# Mutating a helical minibinder against a DUF7079 protein

The target is a bacterial protein containing a DUF7079 domain, and the sequence used here may cover only part of it.

Target: MAESPSHIMLEETVKFPIRQAVWSALSDLFLDTDVTLHYPGIIRVCALSPYSLKELEHILYREVAPVCGPNLFDVCGEWAGFDEQWLKEQILLQLNNSPNLWQRMKQHLAERMFNDYLAPHWQLLSAQIHSRRNNTLADKL

Starting binder, 63 residues in three helices: SREEEARRAVEILARLNRRARRNGGILPEDRAEFARAYRVFLQWLDETDPEAIVLFVERYLRR

Predicted structure:
């Protein structure tokens, strides 16, 4: 008898903790390390989340990358990643600002320069997240 | 100049992305140069008036 259903429902009910876990997992793509070593953790967290692949892509490109891109390959060692509270605060600051047209243009240009870095990672990760979800669903049936 | 630094950064990013396409991703030895160039471009975006950014895009980033 699994207590996992109540844990899953709690994550669904408290969206910021769920999204915060996804933010932290995806931020590992920006670490100064072989980020493929983080794939299993990223896949697990994202597959358990309620977010579609399209929404996960949005979170990566529109929420995480604008914060972590300027710090690309800067984070080392002590915390095993970006500080979770700092990351949350920076992303929320960005989301709570209503970007004017000028800020949207800057965001687009920054994304354009960074998309070639992220695209190969996201291609592999999204396929594996999809596969993990299908296997999990099959196991539960 | 700040614009010249941004132009050089964009050229570095373009070169490293071409290398990445040939090699299936950003090479470990290219990471530091990629990150530095990206930060130069972001800093320039942050510091630069809209009119100058539009002119930069027209000169260096339009296809």
């Amino acid at each position: 008898m699994a207590e996992s259903p109540s844990h899953i429902m709690l994550e669904e009910t408290v969206k910021f903790p769920i999204r915060q876990a996804v933010w932290s997992a995806l931020s590992d793509l920006f670490l100064d390390t072989d980020v493929t070593l983080h794939y299993p953790g990223i896949i697990r967290v994202c597959a358990l989340s309620p977010y579609s692949l399209k929404e996960l892509e949005h979170i990566l490109y529109r929420e995480v990358a604008p914060v972590c891109g300027p710090n690309l390959f800067d984070v080392c060692g002590e915390w095993a990643g970006f500080d979770e509270q700092w990351l949350k605060e920076q992303i929320l600051l960005q989301l709570n600002n209503s970007p004017n047209l000028w800020q949207r243009m800057k965001q687009h240009l920054a994304e354009r320069m960074f998309n070639d870095y992220l695209a190969p990672h996201w291609q592999l990760l999204s396929a594996q997240i999809h596969s993990r979800r299908n296997n999990t669903l099959a196991d539960k049936l | 100049s700040r614009e010249e630094e941004a132009r050089r950064a964009v050229e570095i990013l373009a070169r490293l992305n071409r290398r990445a396409r040939r090699n299936g991703g950003i090479l470990p030895e290219d990471r530091a140069e990629f990150a530095r160039a990206y930060r130069v471009f972001l800093q320039w975006l942050d510091e630069t008036d809209p009119e100058a950014i539009v002119l930069f895009v027209e000169r260096y980033l339009r296809r």

The site is a largely hydrophobic helical surface that includes the target's Leu72, Phe73, Trp102, Leu109, Met113 and Tyr117, with acidic residues at its edges. All structures and outcomes here are computed, and none has been measured. Each mutant is compared with the template, the best binder up to that point.

## Asn17Gly/Phe41Tyr

Binder Asn17, in helix 1, rests against target Asp116, while Phe41, in helix 2, packs on target Leu109 and Met113. Predicted affinity falls sharply. No reliable pose emerges, and this mutant alone cannot divide the blame between its mutations.

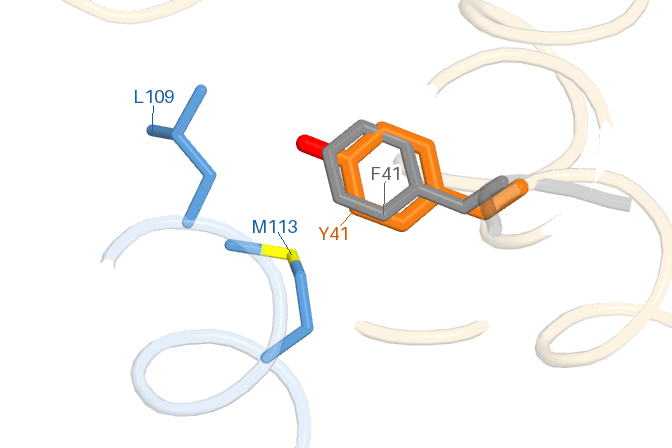
Phe41Tyr by target Leu109 and Met113, with the old side chain gray, the new one orange and target residues blue. The close-ups each come from a single predicted structure, whose polar contacts are dashed; the text goes by what most predictions agree on, which may be fewer bonds.

## Phe41Tyr

Alone, this mutation adds a hydroxyl to the ring lying on target Leu109 and Met113. The mutant ranks worse, and its pose is uncertain. Those nonpolar side chains probably offer the hydroxyl little in exchange for the water it would shed.

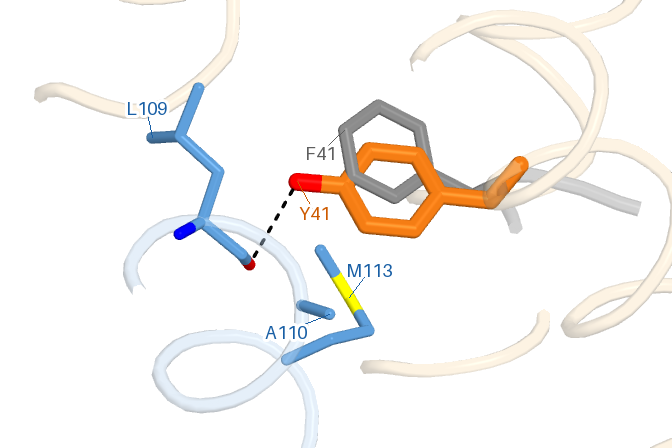
Phe41Tyr with target Leu109, Ala110 and Met113.

## Tyr38Phe

Tyr38, in helix 2, packs on target Gly69, Met113 and Phe114 and hydrogen-bonds to the backbone of Ala110. Removing its hydroxyl is computed to be highly unfavorable. The complex is no longer modelled with confidence, which suggests that the hydroxyl matters, perhaps through that bond.

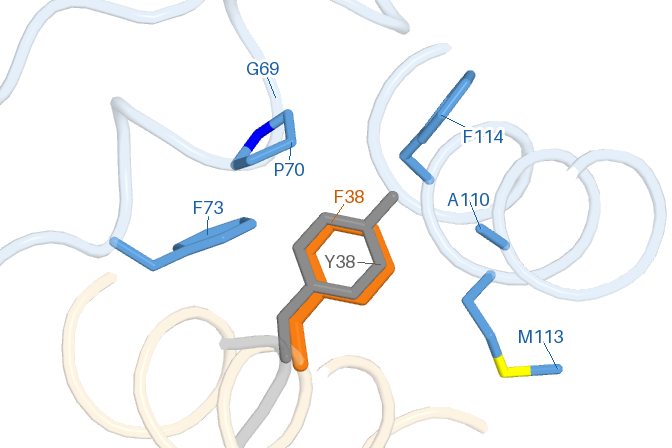
Tyr38Phe with target Gly69, Ala110, Met113 and Phe114.

## Asn17Gly/Arg21Tyr

Both helix 1 residues meet target Asp116, Asn17 by packing and Arg21 through a salt bridge. Predicted affinity rises greatly, and this mutant becomes the template.

The binder shifts. Tyr21 lies against target Tyr117, Pro120, His121 and Leu124, while Gly17 only grazes Asp116 and Tyr117. Binder Arg18 takes over the salt bridge, and Ala20 meets target Tyr117 as Ile26 leaves it. Binder Arg31 loses its backbone bond to target Thr33 and its contact with Phe73. Glycine may let the helix approach closely while tyrosine covers new surface, but neither mutation can be credited separately.

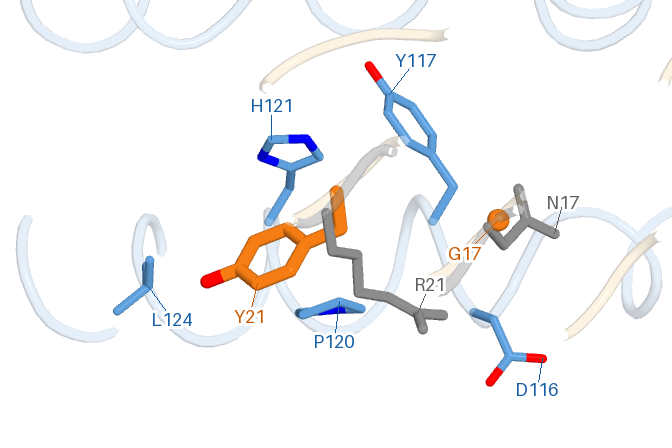
Asn17Gly/Arg21Tyr with target Asp116, Tyr117, Pro120, His121 and Leu124.

## Tyr21Asp

An acidic side chain replaces the binder ring that spans target Tyr117, Pro120, His121 and Leu124. The modelled interaction gets much weaker, with no dependable pose. Aspartate is probably too short and polar for this patch, and target Asp116 may repel it.

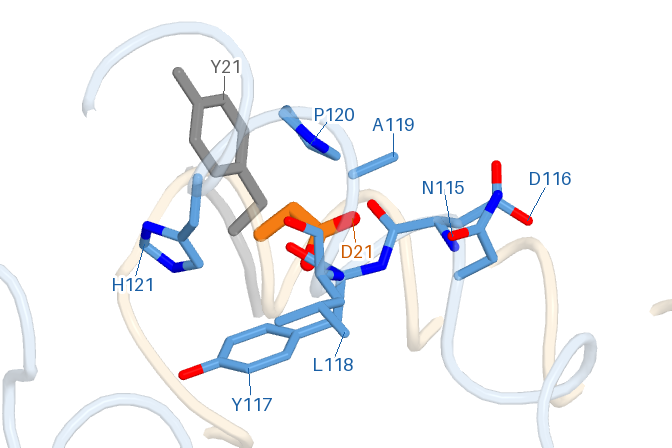
Tyr21Asp with target Asp116, Tyr117, Pro120 and His121.

## Ala6Arg

Ala6, early in helix 1, has no lasting contact with the target. The arginine mutant ranks far worse and cannot be placed confidently. Interface contacts do not explain this, though the bulky side chain might disturb the binder's own fold.

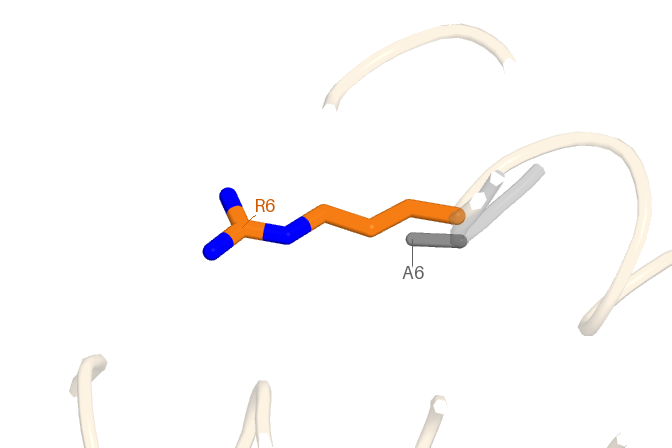
Ala6Arg, with no target residue near enough to draw.

## Arg18Thr/Pro50Met

Arg18, in helix 1, forms the salt bridge with target Asp116, and Pro50, in helix 3, sits on target Trp102. Together the mutations lower predicted affinity steeply.

Thr18 hardly reaches Asp116, while Met50 keeps Trp102 and adds target Met105. Binder Arg31 also loses hold of target Val75 and the Leu72 backbone. The missing salt bridge is a plausible cause, but losing proline's rigidity could also contribute.

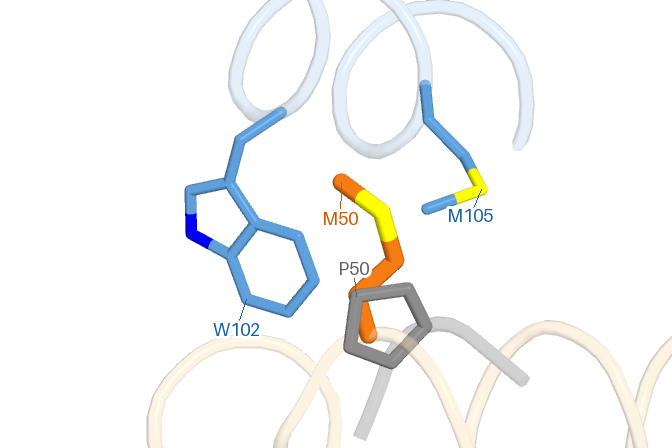
Pro50Met with target Trp102 and Met105.

## Gly17Ser

Binder Gly17 only brushes target Asp116 and Tyr117. Serine here is computed to be very unfavorable, and no trustworthy pose results. With helix 1 in its shifted position, there may be no room for even a small side chain.

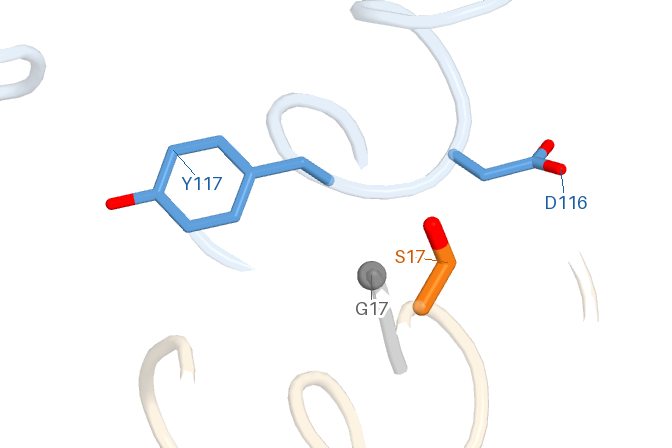
Gly17Ser with target Asp116 and Tyr117.

## Arg31Pro

Arg31, in helix 2, forms a salt bridge with target Asp32, packs on Asp74 and Val75, and hydrogen-bonds to the backbones of Leu72 and Asp74. Predicted affinity drops a long way. The pose becomes unreliable, likely because proline lacks the charge and hydrogen-bond donors for this network and may also distort the helix.

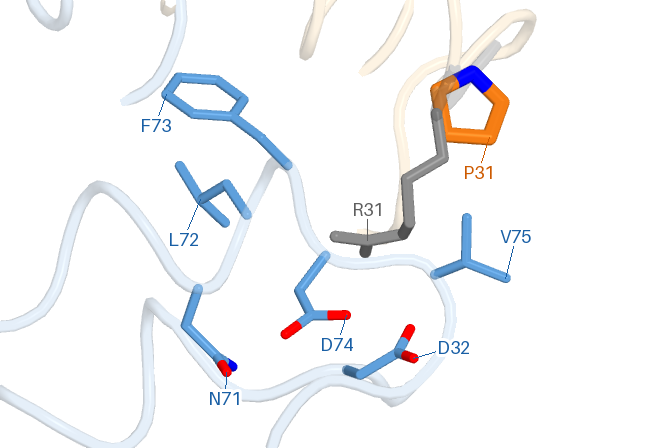
Arg31Pro with target Asp32, Leu72, Asp74 and Val75.

## Gly24Thr

Gly24, in the loop after helix 1, makes a backbone-to-backbone hydrogen bond with target Val35. The mutant ranks much worse.

Thr24 instead hydrogen-bonds to target Asp34 and packs on Thr36. Helix 2 gains contacts with target Phe73 and Phe114, but binder Tyr21 leaves Leu124, and Arg31 loses its packing on Asp32 and its bond to Leu72. The loop may need a backbone shape that glycine adopts easily and branched threonine resists.

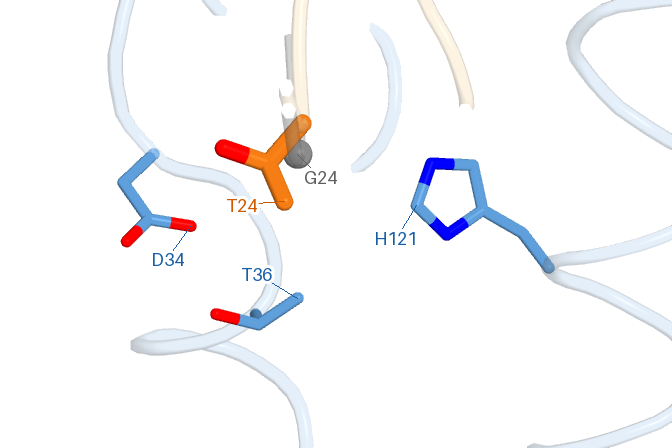
Gly24Thr with target Asp34, Thr36 and His121.

## Ala20Lys/Tyr38Ser

Ala20, in helix 1, touches target Tyr117, and Tyr38 now packs on target Phe73, Ala110 and Met113. The modelled interaction weakens greatly, leaving no convincing pose. Lysine could crowd Tyr117 and serine could leave a cavity, so either might be responsible.

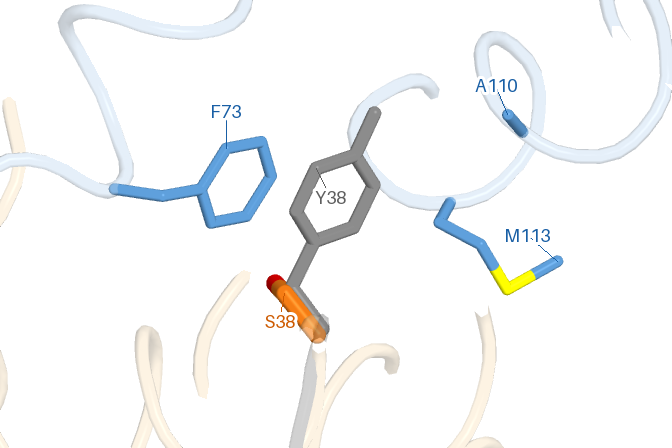
Tyr38Ser with target Phe73, Ala110 and Met113.

## Tyr21His

Histidine puts a different ring where binder Tyr21 meets target Tyr117, Pro120, His121 and Leu124. The change is computed to be strongly unfavorable, and the binder's placement is uncertain. As with aspartate, a smaller, more polar side chain seems to cover this patch poorly.

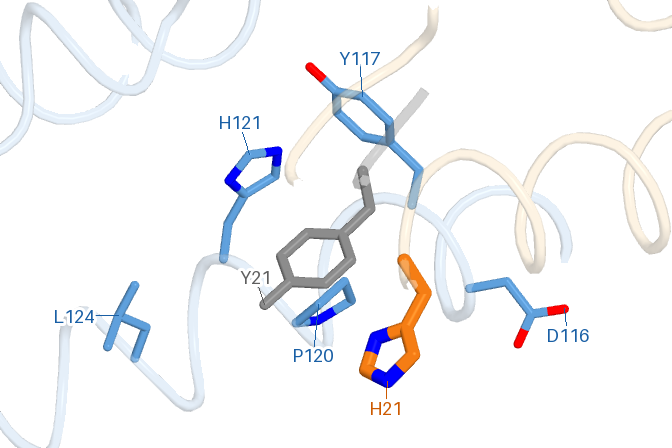
Tyr21His with target Tyr117, Pro120, His121 and Leu124.

## Tyr38Ile

Isoleucine replaces the binder ring wedged among target Phe73, Ala110 and Met113. Predicted affinity falls heavily, without a reliable pose. Hydrophobicity alone appears insufficient, since isoleucine has neither tyrosine's flat reach nor its hydroxyl.

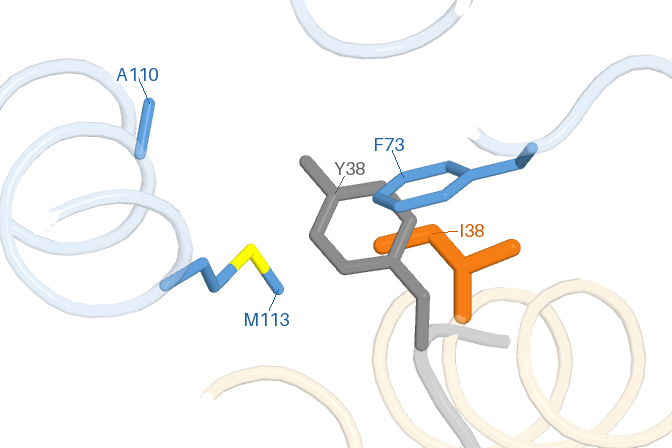
Tyr38Ile with target Phe73, Ala110 and Met113.

## Ala32Tyr

Ala32, in helix 2, makes no consistent contact with the target. With tyrosine the design ranks better and becomes the template, which carries Asn17Gly/Arg21Tyr/Ala32Tyr. The new ring has no steady partner either, so the contacts leave the gain unexplained.

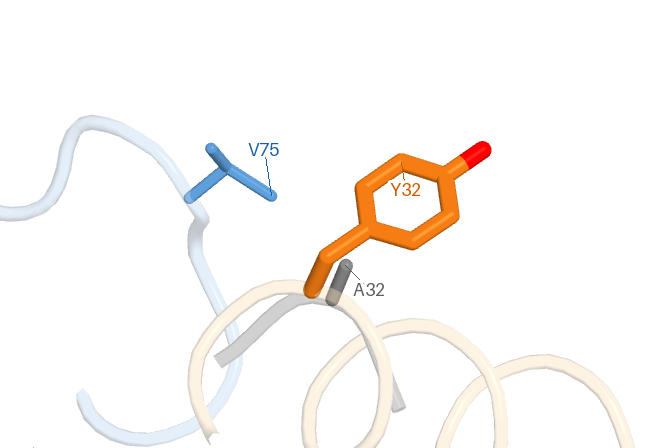
Ala32Tyr with target Val75.

## Arg31Lys

In this template, binder Arg31 forms a salt bridge with target Asp32 and packs on Val75. The modelled interaction gets stronger with lysine, and the mutation is carried forward.

Lys31 keeps both contacts and adds a hydrogen bond to the Val75 backbone. Binder Tyr32 now packs on Val75 too, and Leu45 on target Lys106, although Tyr21 loses Leu124. Unlike proline, lysine preserves the charge, and its slimmer tip may fit better between these target loops.

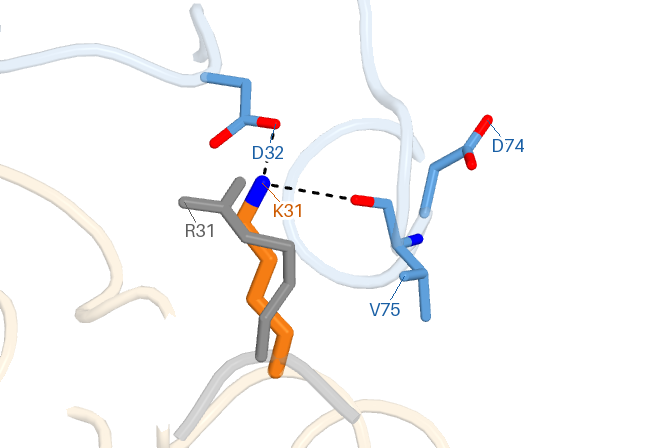
Arg31Lys with target Asp32, Asp74 and Val75.

## Tyr38Phe in the current template

Binder Tyr38 now packs on target Phe73 and Met113, without its original hydrogen bond to Ala110. The mutant ranks far worse and yields no confident pose. That bond therefore cannot be the whole reason tyrosine is preferred, and the contacts do not reveal what else the hydroxyl does.

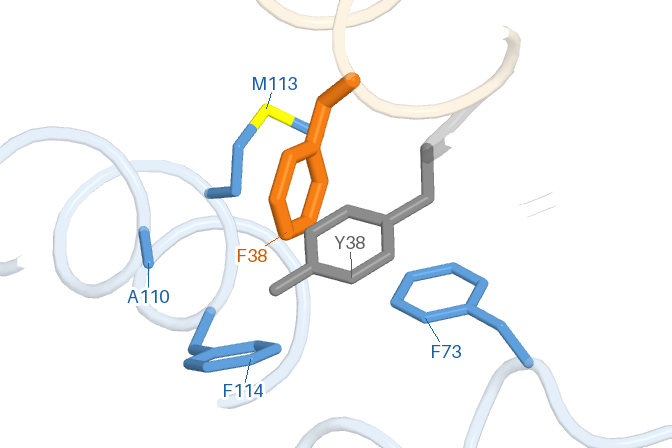
Tyr38Phe with target Phe73, Ala110, Met113 and Phe114.

## Ala35Val/Leu61Pro

Ala35, in helix 2, lies against target Phe73. Leu61, in the binder's tail, packs on target Met113 and hydrogen-bonds through its backbone to Arg112. The pair is computed to be very unfavorable, and the pose is unresolved. Valine may crowd Phe73, or proline may bend the tail away, but the effects cannot be separated.

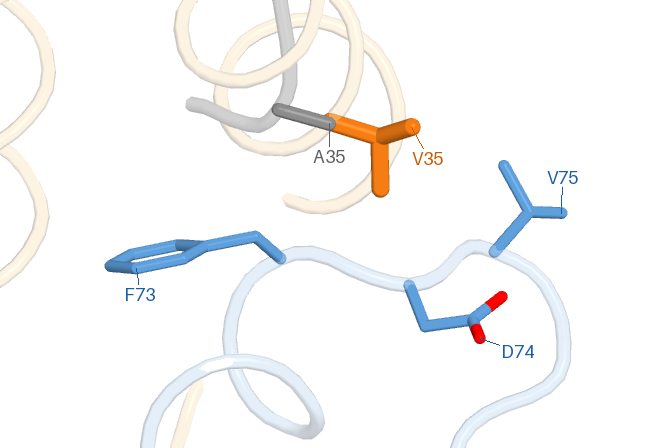
Ala35Val with target Phe73, Asp74 and Val75.

## Ala20Trp

Tryptophan replaces the binder's small methyl group against target Tyr117. Predicted affinity falls markedly.

Trp20 still packs on Tyr117, but binder Leu13 loses target Phe73. Lys31 trades its Val75 contacts for Phe73 and the Asp74 backbone, and Tyr38 picks up target Phe114. The bulky ring probably nudges the binder out of its preferred seat.

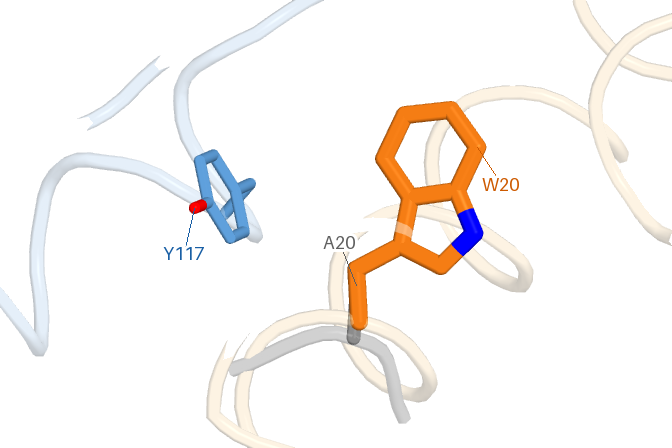
Ala20Trp with target Tyr117.

## The final design

The best design is Asn17Gly/Arg21Tyr/Arg31Lys/Ala32Tyr. It ranks far better than the starting binder, and its interface is predicted with confidence.

Final binder: SREEEARRAVEILARLGRRAYRNGGILPEDKYEFARAYRVFLQWLDETDPEAIVLFVERYLRR

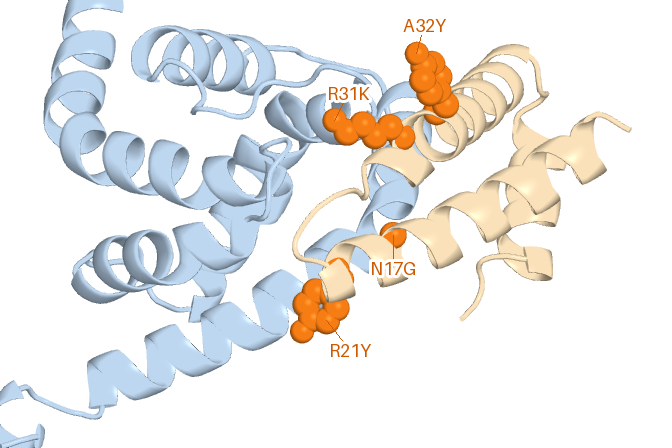
The final complex, with the target pale blue, the binder pale orange and the mutated side chains as orange spheres.

## What the predictions favor

The predictions favor a hydrophobic core built around target Phe73, Leu109 and Met113. Binder Leu13, Phe34, Ala35, Tyr38 and Phe41 cover it, while Leu45, Pro50, Ile53 and Val57 extend the packing along the target helix toward Trp102. Many of these were never varied alone, so their roles are inferred from the model. The aromatic preferences are specific: tyrosine at binder position 38 and phenylalanine at 41.

Along helix 1, the favored arrangement is glycine at 17, alanine at 20 against target Tyr117, and a large aromatic tyrosine at 21 over target Pro120 and His121. Gly24 lets the following loop pair with the backbone of target Val35.

At the edges, positive side chains meet the target's acids, Arg18 at Asp116 and Lys31 at Asp32. Lysine ranks above arginine at binder position 31, with tyrosine favored beside it near target Val75.

The predictions argue against added bulk at binder positions 17, 20 and 24, smaller polar residues at 21, proline at 31, and arginine at 6, even though that position lies outside the interface.